# Shaping a nanobody against SdhE

The target is SdhE, an FAD assembly factor from Gammaproteobacteria: MDADRARITWACRRGMLELDLMLEGFMERGYDALPEAERPVFERLLKTGDQQLLAWLMGHEQTDEKEFIHVIKAIRTST

The starting nanobody (VHH) has 124 residues: QVQLQESGGGLVQAGDSLRLSCAASGRTSDILTTGWFRQAPGKEREFVAGISWSGGRTHYADFVKGRFTISRDNVKNTVYLQMNSLKPEDTAVYYCAAQAETYTPYYSEIEEYWGQGTQVTVSS

Here is the predicted structure of the unmutated complex.
Amino acid sequence: MDADRARITWACRRGMLELDLMLEGFMERGYDALPEAERPVFERLLKTGDQQLLAWLMGHEQTDEKEFIHVIKAIRTST
Amino acid sequence: QVQLQESGGGLVQAGDSLRLSCAASGRTSDILTTGWFRQAPGKEREFVAGISWSGGRTHYADFVKGRFTISRDNVKNTVYLQMNSLKPEDTAVYYCAAQAETYTPYYSEIEEYWGQGTQVTVSS
């Protein structure tokens, strides 16, 4: 578990300050509450390029990928 | 289009130090973050340390406990892992990894790239 969290935290560091703060905050405050079945969905979400991911996490765009909706909401609410 | 080549592994005694290098080539401007992973025989690959390509922010697995330091030489596009106070349980193949952004005409995605690995063996 510690190795998985460390790898996922590494994947959250994108080099864009606002995105990094949101993803790191989620890892600190929200990741443990995410249902186990949704953790692979979060990892797939992290494969999204920075501009699109930021637009979803800021609420400027809605994703049309149904599997991402709940995880995005969880990230946005874990400020 | 990123290539990673590890070097610096070898056989050392417990308590010794060793410095691993990971030379990045190809489209290195697309790299976002790099890191080191390790895999001992019969075990899962595990994260050791990471460093962002810009800004130099570092992150370490808990088991490192200050014994290892990751750093980057911006001129050489090389990432280092300085390993001090080595223990027999540090014996593993150490892999360099990178996450880089890949662009199409329509979107971008994050791709992972891996080196071939370098063996570190720590005898008691």
């Amino acid at each position: 578990m510690d190795a998985d969290r460390a790898r996922i935290t590494w994947a959250c560091r994108r080099g864009m300050l606002e995105l990094d703060l949101m993803l790191e905050g989620f890892m600190e405050r929200g990741y443990d509450a995410l249902p186990e079945a949704e953790r692979p969905v979060f990892e797939r979400l992290l494969k999204t390029g920075d501009q699109q991911l930021l637009a979803w996490l800021m609420g400027h765009e809605q994703t049309d990928e149904k599997e991402f909706i709940h995880v995005i909401k969880a990230i946005r609410t874990s400020t | 289009q990123v290539q990673l080549q590890e070097s610096g592994g070898g056989l050392v005694q417990a308590g010794d130090s060793l410095r691993l290098s990971c030379a990045a080539s190809g489209r290195t401007s697309d790299i976002l973050t790099t890191g080191w992973f390790r895999q001992a025989p019969g075990k899962e690959r595990e994260f050791v340390a990471g460093i962002s390509w810009s800004g130099g922010r570092t992150h370490y697995a808990d088991f490192v406990k200050g014994r290892f330091t990751i750093s980057r030489d911006n001129v050489k596009n090389t990432v280092y892992l300085q390993m001090n106070s080595l223990k027999p349980e540090d014996t593993a193949v150490y892999y360099c990894a990178a996450q880089a952004e890949t662009y199409t005409p329509y979107y971008s995605e994050i791709e992972e790239y891996w080196g071939q690995g370098t063996q570190v063996t720590v005898s008691s």

The site includes a helical stretch of the target carrying A6, R7, T9, W10 and A11, the loop residues R13 and R14, and a second patch from L46 to D50. At the start, the binder's framework residues F37 and F47 lie against target R7 and W10. CDR1 also meets target W10, CDR2 approaches target R13, and CDR3 forms backbone hydrogen bonds with target K47 and G49.

Numbering runs sequentially along each chain, without an antibody scheme. All structures and outcomes here are computed rather than measured, so read every effect on binding as a prediction.

## 1. T34→M

What happens when T34→M puts a longer, less polar side chain into CDR1? Predicted affinity increases, and this design becomes the current lead. Both residues hydrogen-bond to target W10 through the backbone, so the contacts do not explain the gain.

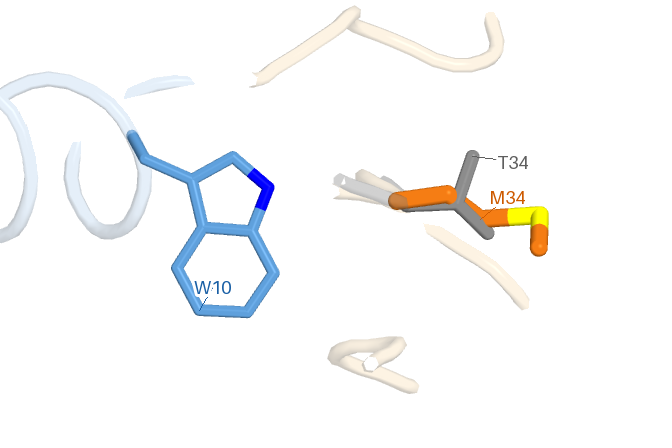
T34→M beside target W10, with the old side chain in gray, the new one in orange and the target in blue. Each close-up shows one of several predicted models, with close polar atoms joined by dashes; the text follows the consensus of the predictions, so the two can differ.

## 2. I110→Y

How does CDR3 respond to the aromatic swap I110→Y? The swap is predicted to be severely damaging. Isoleucine rests against target R14 and K47 and pairs its backbone with that of K47, whereas the tyrosine variant cannot be placed reliably on the target. The ring may be too bulky to let the two backbones meet.

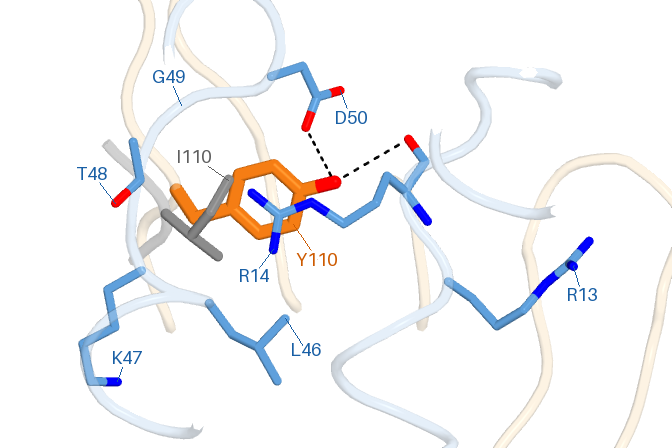
I110→Y with target R13, R14 and the stretch from L46 to D50.

## 3. L32→V

What does shortening a CDR1 side chain with L32→V do? The predicted effect is negative. Valine touches target R14 as leucine does, but binder H59 loses contact with target A6, and binder I110 with target R14. The shorter, beta-branched residue may alter how the rest of the interface settles.

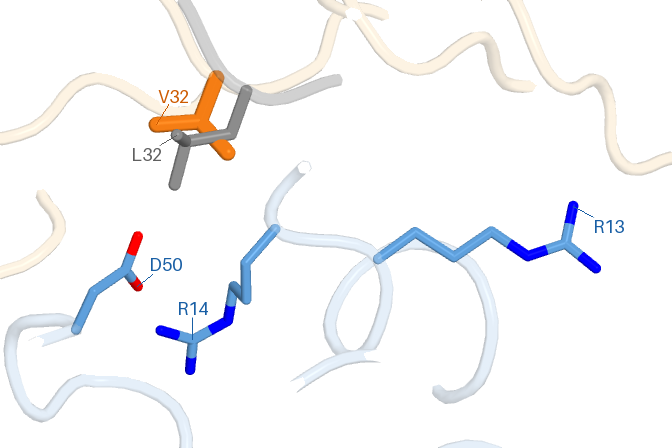
L32→V near target R13, R14 and D50.

## 4. S108→V

How does S108→V fare, trading a small polar residue in CDR3 for a hydrophobic one? It is predicted to destabilize the complex. The backbone hydrogen bond to target G49 survives, but the binder shifts: its M34 loses the bond to target W10, and its F47 leaves target R7. A swap can preserve its own contact while disturbing distant ones.

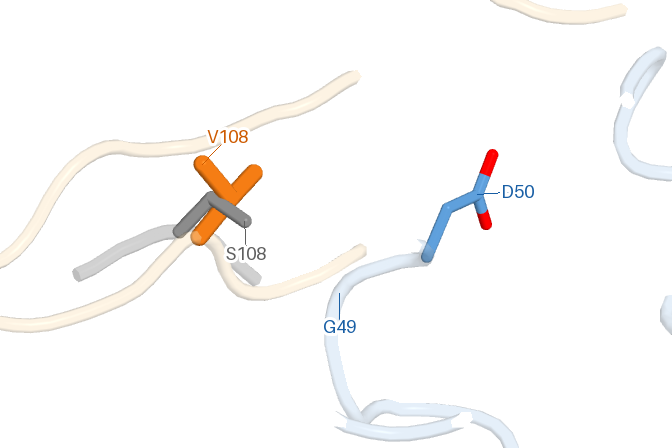
S108→V beside target G49 and D50.

## 5. S108→L and I110→L

What about two leucines in CDR3, S108→L and I110→L? Together they bring a large predicted loss. The original residues bond to the backbone of target G49 and K47, respectively, and without them no dependable binding arrangement emerges. Side-chain shape may matter for this backbone pairing, though neither leucine is tested alone.

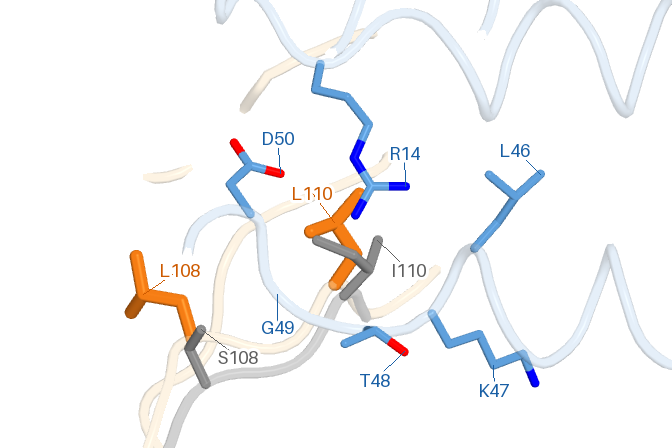
S108→L and I110→L with target R14 and L46 through D50.

## 6. E109→T and I110→T

And if the CDR3 neighbors change together, as E109→T and I110→T? Predicted affinity decreases sharply. Binder E109 only grazes target K47, T48 and G49, while binder I110 sits against target R14 and K47. With both replaced, the binder's position is uncertain. Losing isoleucine's hydrophobic bulk is a plausible cause, but removing the neighboring charge could also contribute.

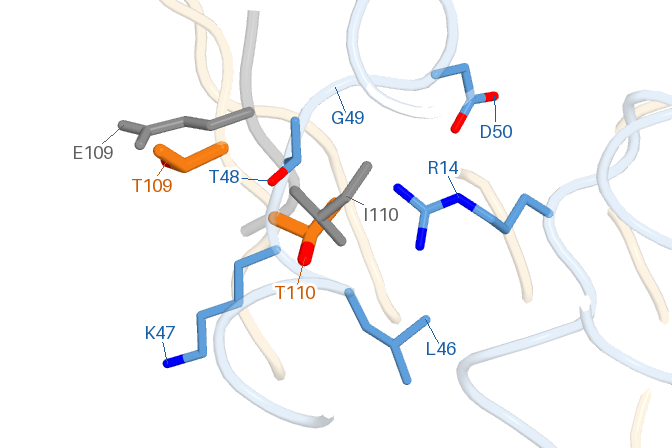
E109→T and I110→T facing target R14 and L46 through D50.

## 7. Q99→R

What follows when Q99→R adds a positive charge to CDR3? The swap is predicted to stabilize the complex, and it joins M34 in the current lead. Arginine keeps glutamine's packing against target W10 and A11 and adds a hydrogen bond to the backbone of target L46. Its longer reach appears to outweigh the cost of lying near another positive residue, target R14.

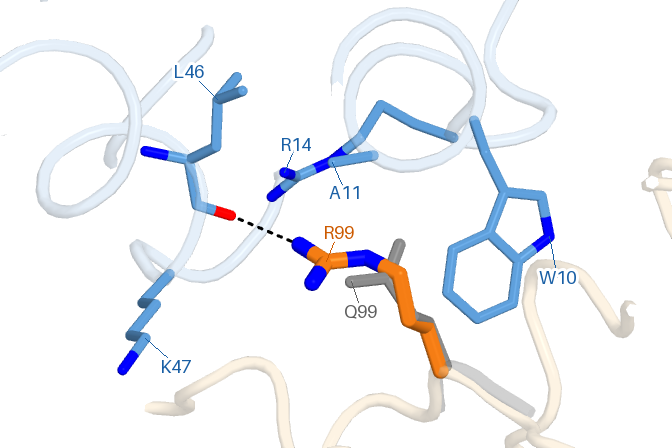
Q99→R among target W10, A11, R14, L46 and K47.

## 8. R99→F

How does a ring compare at the same position, in R99→F? The predicted effect is strongly negative. Arginine's contacts with target W10, A11 and L46 give way to a complex that cannot be modeled with confidence. Glutamine and arginine are both flexible hydrogen-bond donors, which suggests that a rigid, nonpolar ring is a poor match for this space.

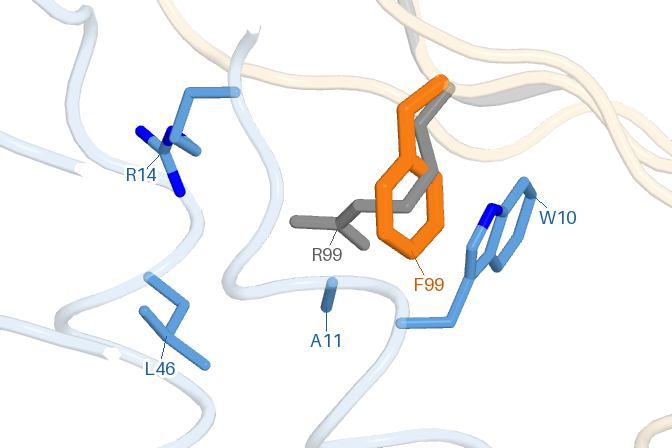
R99→F with target W10, A11, R14 and L46.

## 9. M34→L and R99→F

What if R99→F comes with M34→L in CDR1? This pair is predicted to be highly damaging. The current lead bonds to target W10 through its M34 backbone and to target L46 through R99, but the variant finds no convincing placement. Phenylalanine alone has a similar effect, so this round says little about leucine except that it offers no rescue.

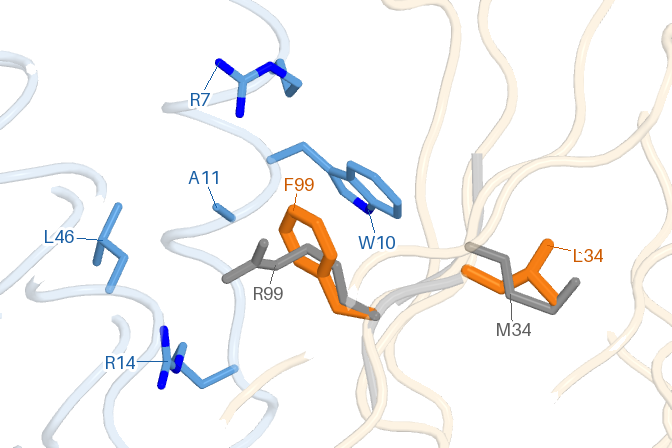
M34→L and R99→F near target R7, W10, A11, R14 and L46.

## 10. G55→D

What comes of giving a CDR2 glycine an acidic side chain, G55→D? The result is a predicted gain, and D55 enters the current lead. Glycine has no consistent partner, whereas aspartate forms a salt bridge with target R13, which also gains a hydrogen bond from binder S52. These additions seem to outweigh the losses: binder H59 gives up hydrogen bonds to target A6 and R13, and binder A97 leaves target W10.

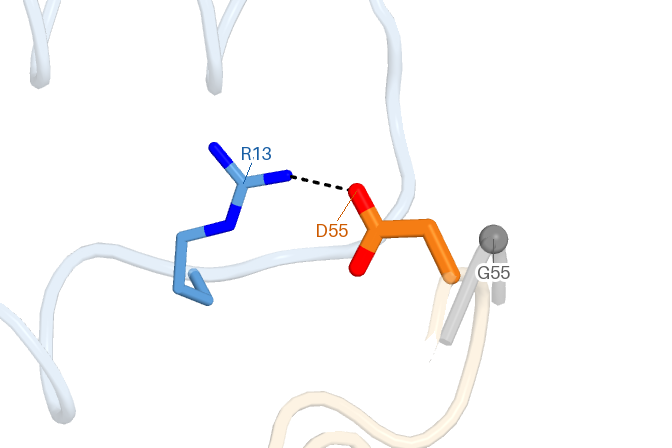
G55→D beside target R13.

## 11. L32→Y

Back in CDR1, how does the larger side chain of L32→Y perform? Predicted affinity decreases. In the current lead, leucine only brushes target R13 and R14. Tyrosine lies against target R14 and D50 and hydrogen-bonds to the latter. Those contacts look favorable and do not explain the loss, a reminder that added contact need not improve a design.

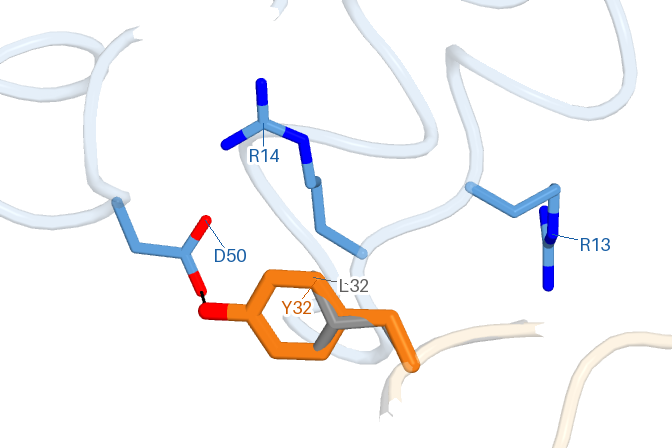
L32→Y with target R13, R14 and D50.

## 12. I51→A

What is the effect of trimming a CDR2 side chain with I51→A? The swap is predicted to be tolerated, with essentially no change, and the current lead keeps isoleucine. Either residue makes only glancing contact with target W10, so this side chain probably contributes little to the interface.

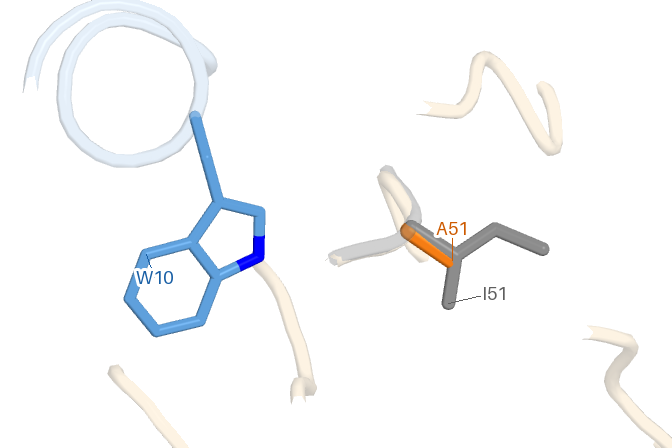
I51→A near target W10.

## 13. S52→D

How does another acid in CDR2, S52→D, work out? It brings a predicted loss. Serine touches target R13 and hydrogen-bonds to it, while aspartate keeps the packing and forms a salt bridge. Binder D55 already pairs with that arginine, so a second carboxylate may add less attraction than it costs in repulsion and lost hydration.

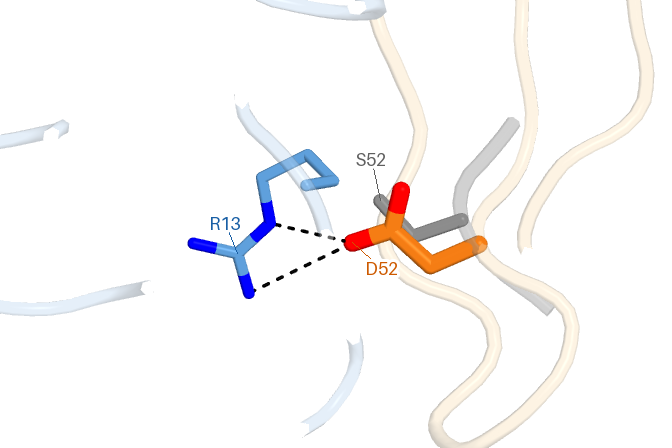
S52→D next to target R13.

## 14. S54→R

What about a positive charge in that loop, through S54→R? The predicted effect is negative. Serine skims target G15, and arginine finds no lasting partner. Meanwhile, binder S52 loses its hydrogen bond to target R13, and binder D55 comes close to the like-charged target D20. The swap may unsettle the loop without supplying anything in return.

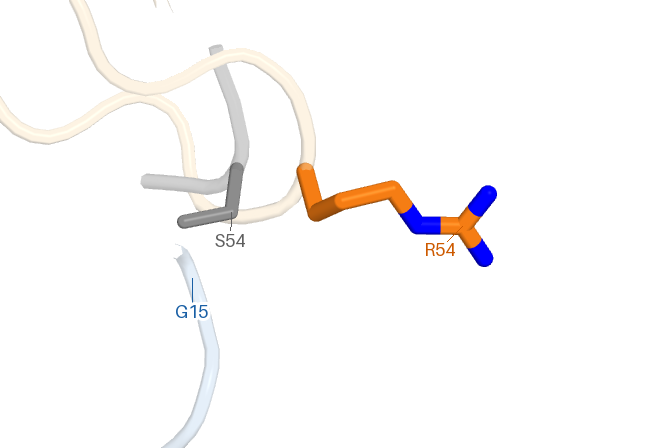
S54→R near target G15.

## 15. S52→I

Where does the hydrophobic CDR2 swap S52→I take the design? It is predicted to destabilize the complex. Isoleucine still touches target R13, but its side chain cannot hydrogen-bond, and the binder moves. New contacts appear, including a salt bridge from binder R57 to target D20, while binder T33, M34 and F47 lose interactions with target R13, W10 and R7, respectively. Taken with the aspartate result, this suggests that serine's small size matters.

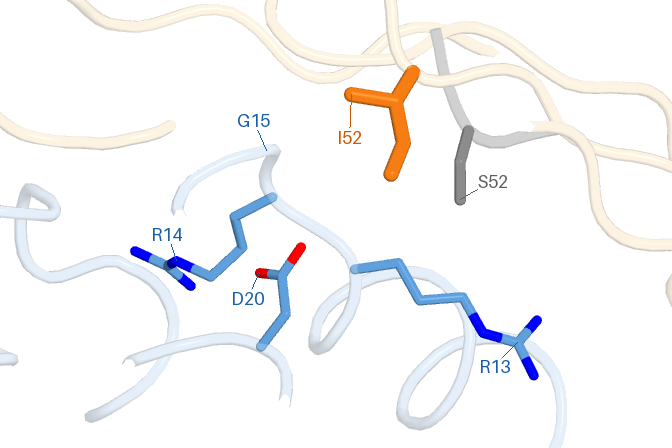
S52→I with target R13, R14, G15 and D20.

## 16. G50→V and S52→W

What happens when G50→V and S52→W enlarge two CDR2 residues at once? Predicted affinity decreases steeply. Beforehand, glycine sits at the edge of contact with target W10 and serine engages target R13. Afterward, the binder has no well-defined position. Crowding is a reasonable inference, although this round cannot assign it to either swap.

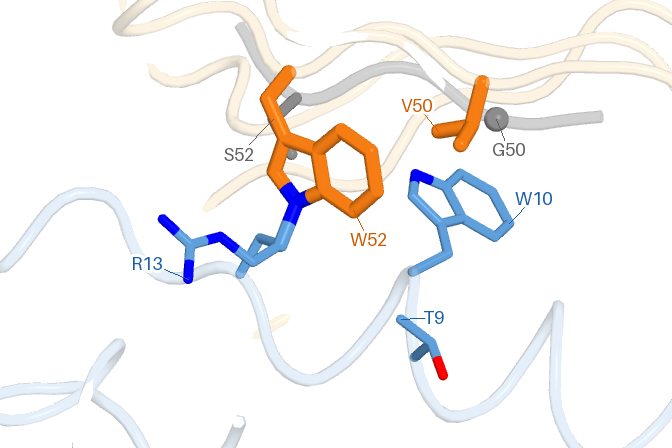
G50→V and S52→W around target T9, W10 and R13.

## 17. L32→K and T33→G

How do L32→K and T33→G fare together in CDR1? They are predicted to be advantageous, and both pass into the current lead. Where leucine hardly reaches the target, lysine lies along target R14, hydrogen-bonds to its backbone and forms a salt bridge with target D50. Glycine gives up threonine's packing on target W10 and R13.

The backbone hydrogen bond to target W10 moves from binder M34 to I51, and binder S52 and R99 lose their bonds to target R13 and L46, respectively. Lysine's flexible, charged side chain may suit this spot, and glycine may make room, but their contributions cannot be separated.

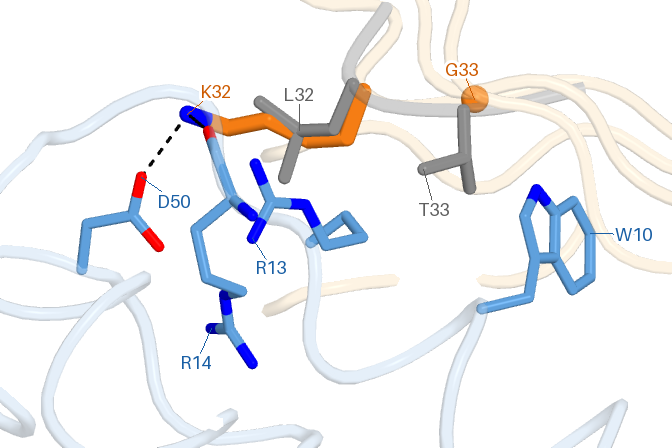
L32→K and T33→G with target W10, R13, R14 and D50.

## 18. G33→R and G50→Y

What if G33→R in CDR1 is combined with G50→Y in CDR2? The predicted loss is large. Both glycines lie just within reach of target W10, and replacing them leaves no trustworthy model of the complex. Their sparse contacts may reflect space that the tryptophan needs, though either swap could be responsible.

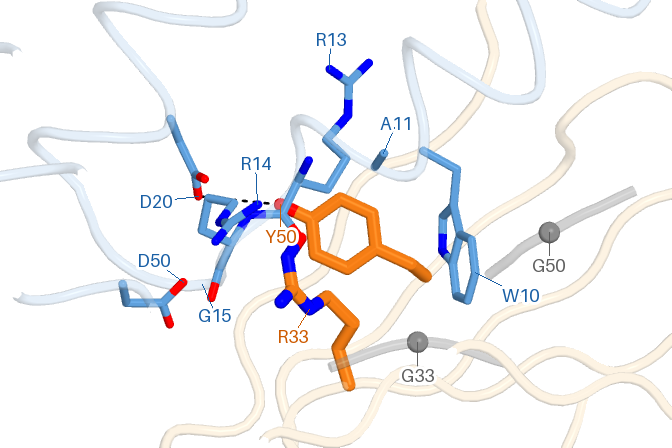
G33→R and G50→Y amid target W10, A11, R13, R14, G15, D20 and D50.

## 19. G35→S

How does the binder respond to G35→S in CDR1? The swap is predicted to destabilize the complex greatly. Serine presses against target W10, which glycine scarcely touches. Binder F37 and I51 lose their interactions with that tryptophan, and binder K32 loses its hydrogen bond to target R14. Binder R57 and H59 gain polar contacts, while binder D55 nears the like-charged target D20. Even a small side chain seems enough to displace target W10 from its seat.

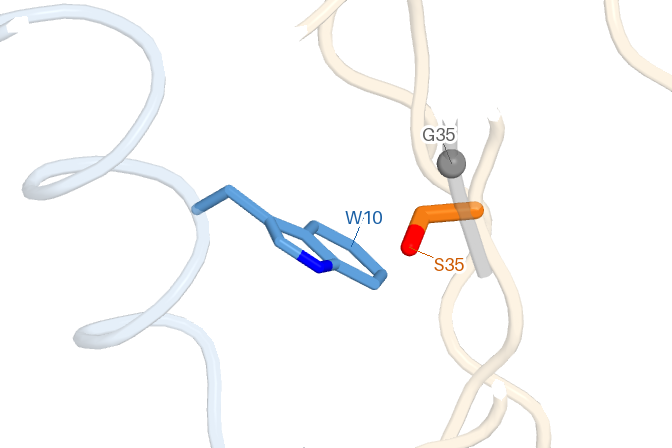
G35→S beside target W10.

## What SdhE wants from a binder

The best design overall comes from round 17 and carries L32→K, T33→G, T34→M, G55→D and Q99→R. It shows a large predicted gain over the start, and its interface is modeled with confidence.

Its sequence is: QVQLQESGGGLVQAGDSLRLSCAASGRTSDIKGMGWFRQAPGKEREFVAGISWSDGRTHYADFVKGRFTISRDNVKNTVYLQMNSLKPEDTAVYYCAARAETYTPYYSEIEEYWGQGTQVTVSS

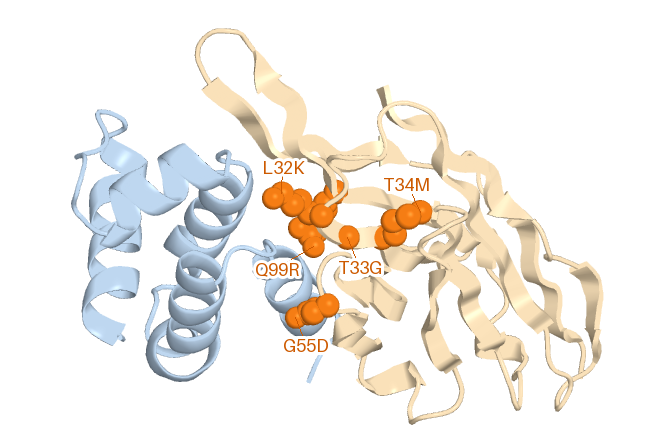
The whole final complex, with the target in pale blue, the binder in pale orange and the side chains that differ from the start as orange spheres.

The predictions favor a roomy, partly aromatic seat for target W10. Binder F37 and F47 supply the rings, and glycine at 35 appears to preserve the space, as may the glycines at 33 and 50. At binder position 99, arginine combines packing with hydrogen bonds, finally to the backbone of target W10 and R13. Methionine is favored over threonine at 34, for reasons the contacts leave open.

Around the target's charged residues, the predictions favor well-placed partners: binder D55 and a small S52 for target R13, and binder K32, tested only alongside G33, for target D50 and the backbone of target R14. Along target K47 to G49, they favor keeping binder S108 and I110 with their backbone pairing.

The binder changes to avoid, by these predictions, are phenylalanine at 99, tyrosine at 110, valine at 108, valine or tyrosine at 32, arginine at 54, a larger or acidic residue at 52, and added bulk at the glycines around target W10.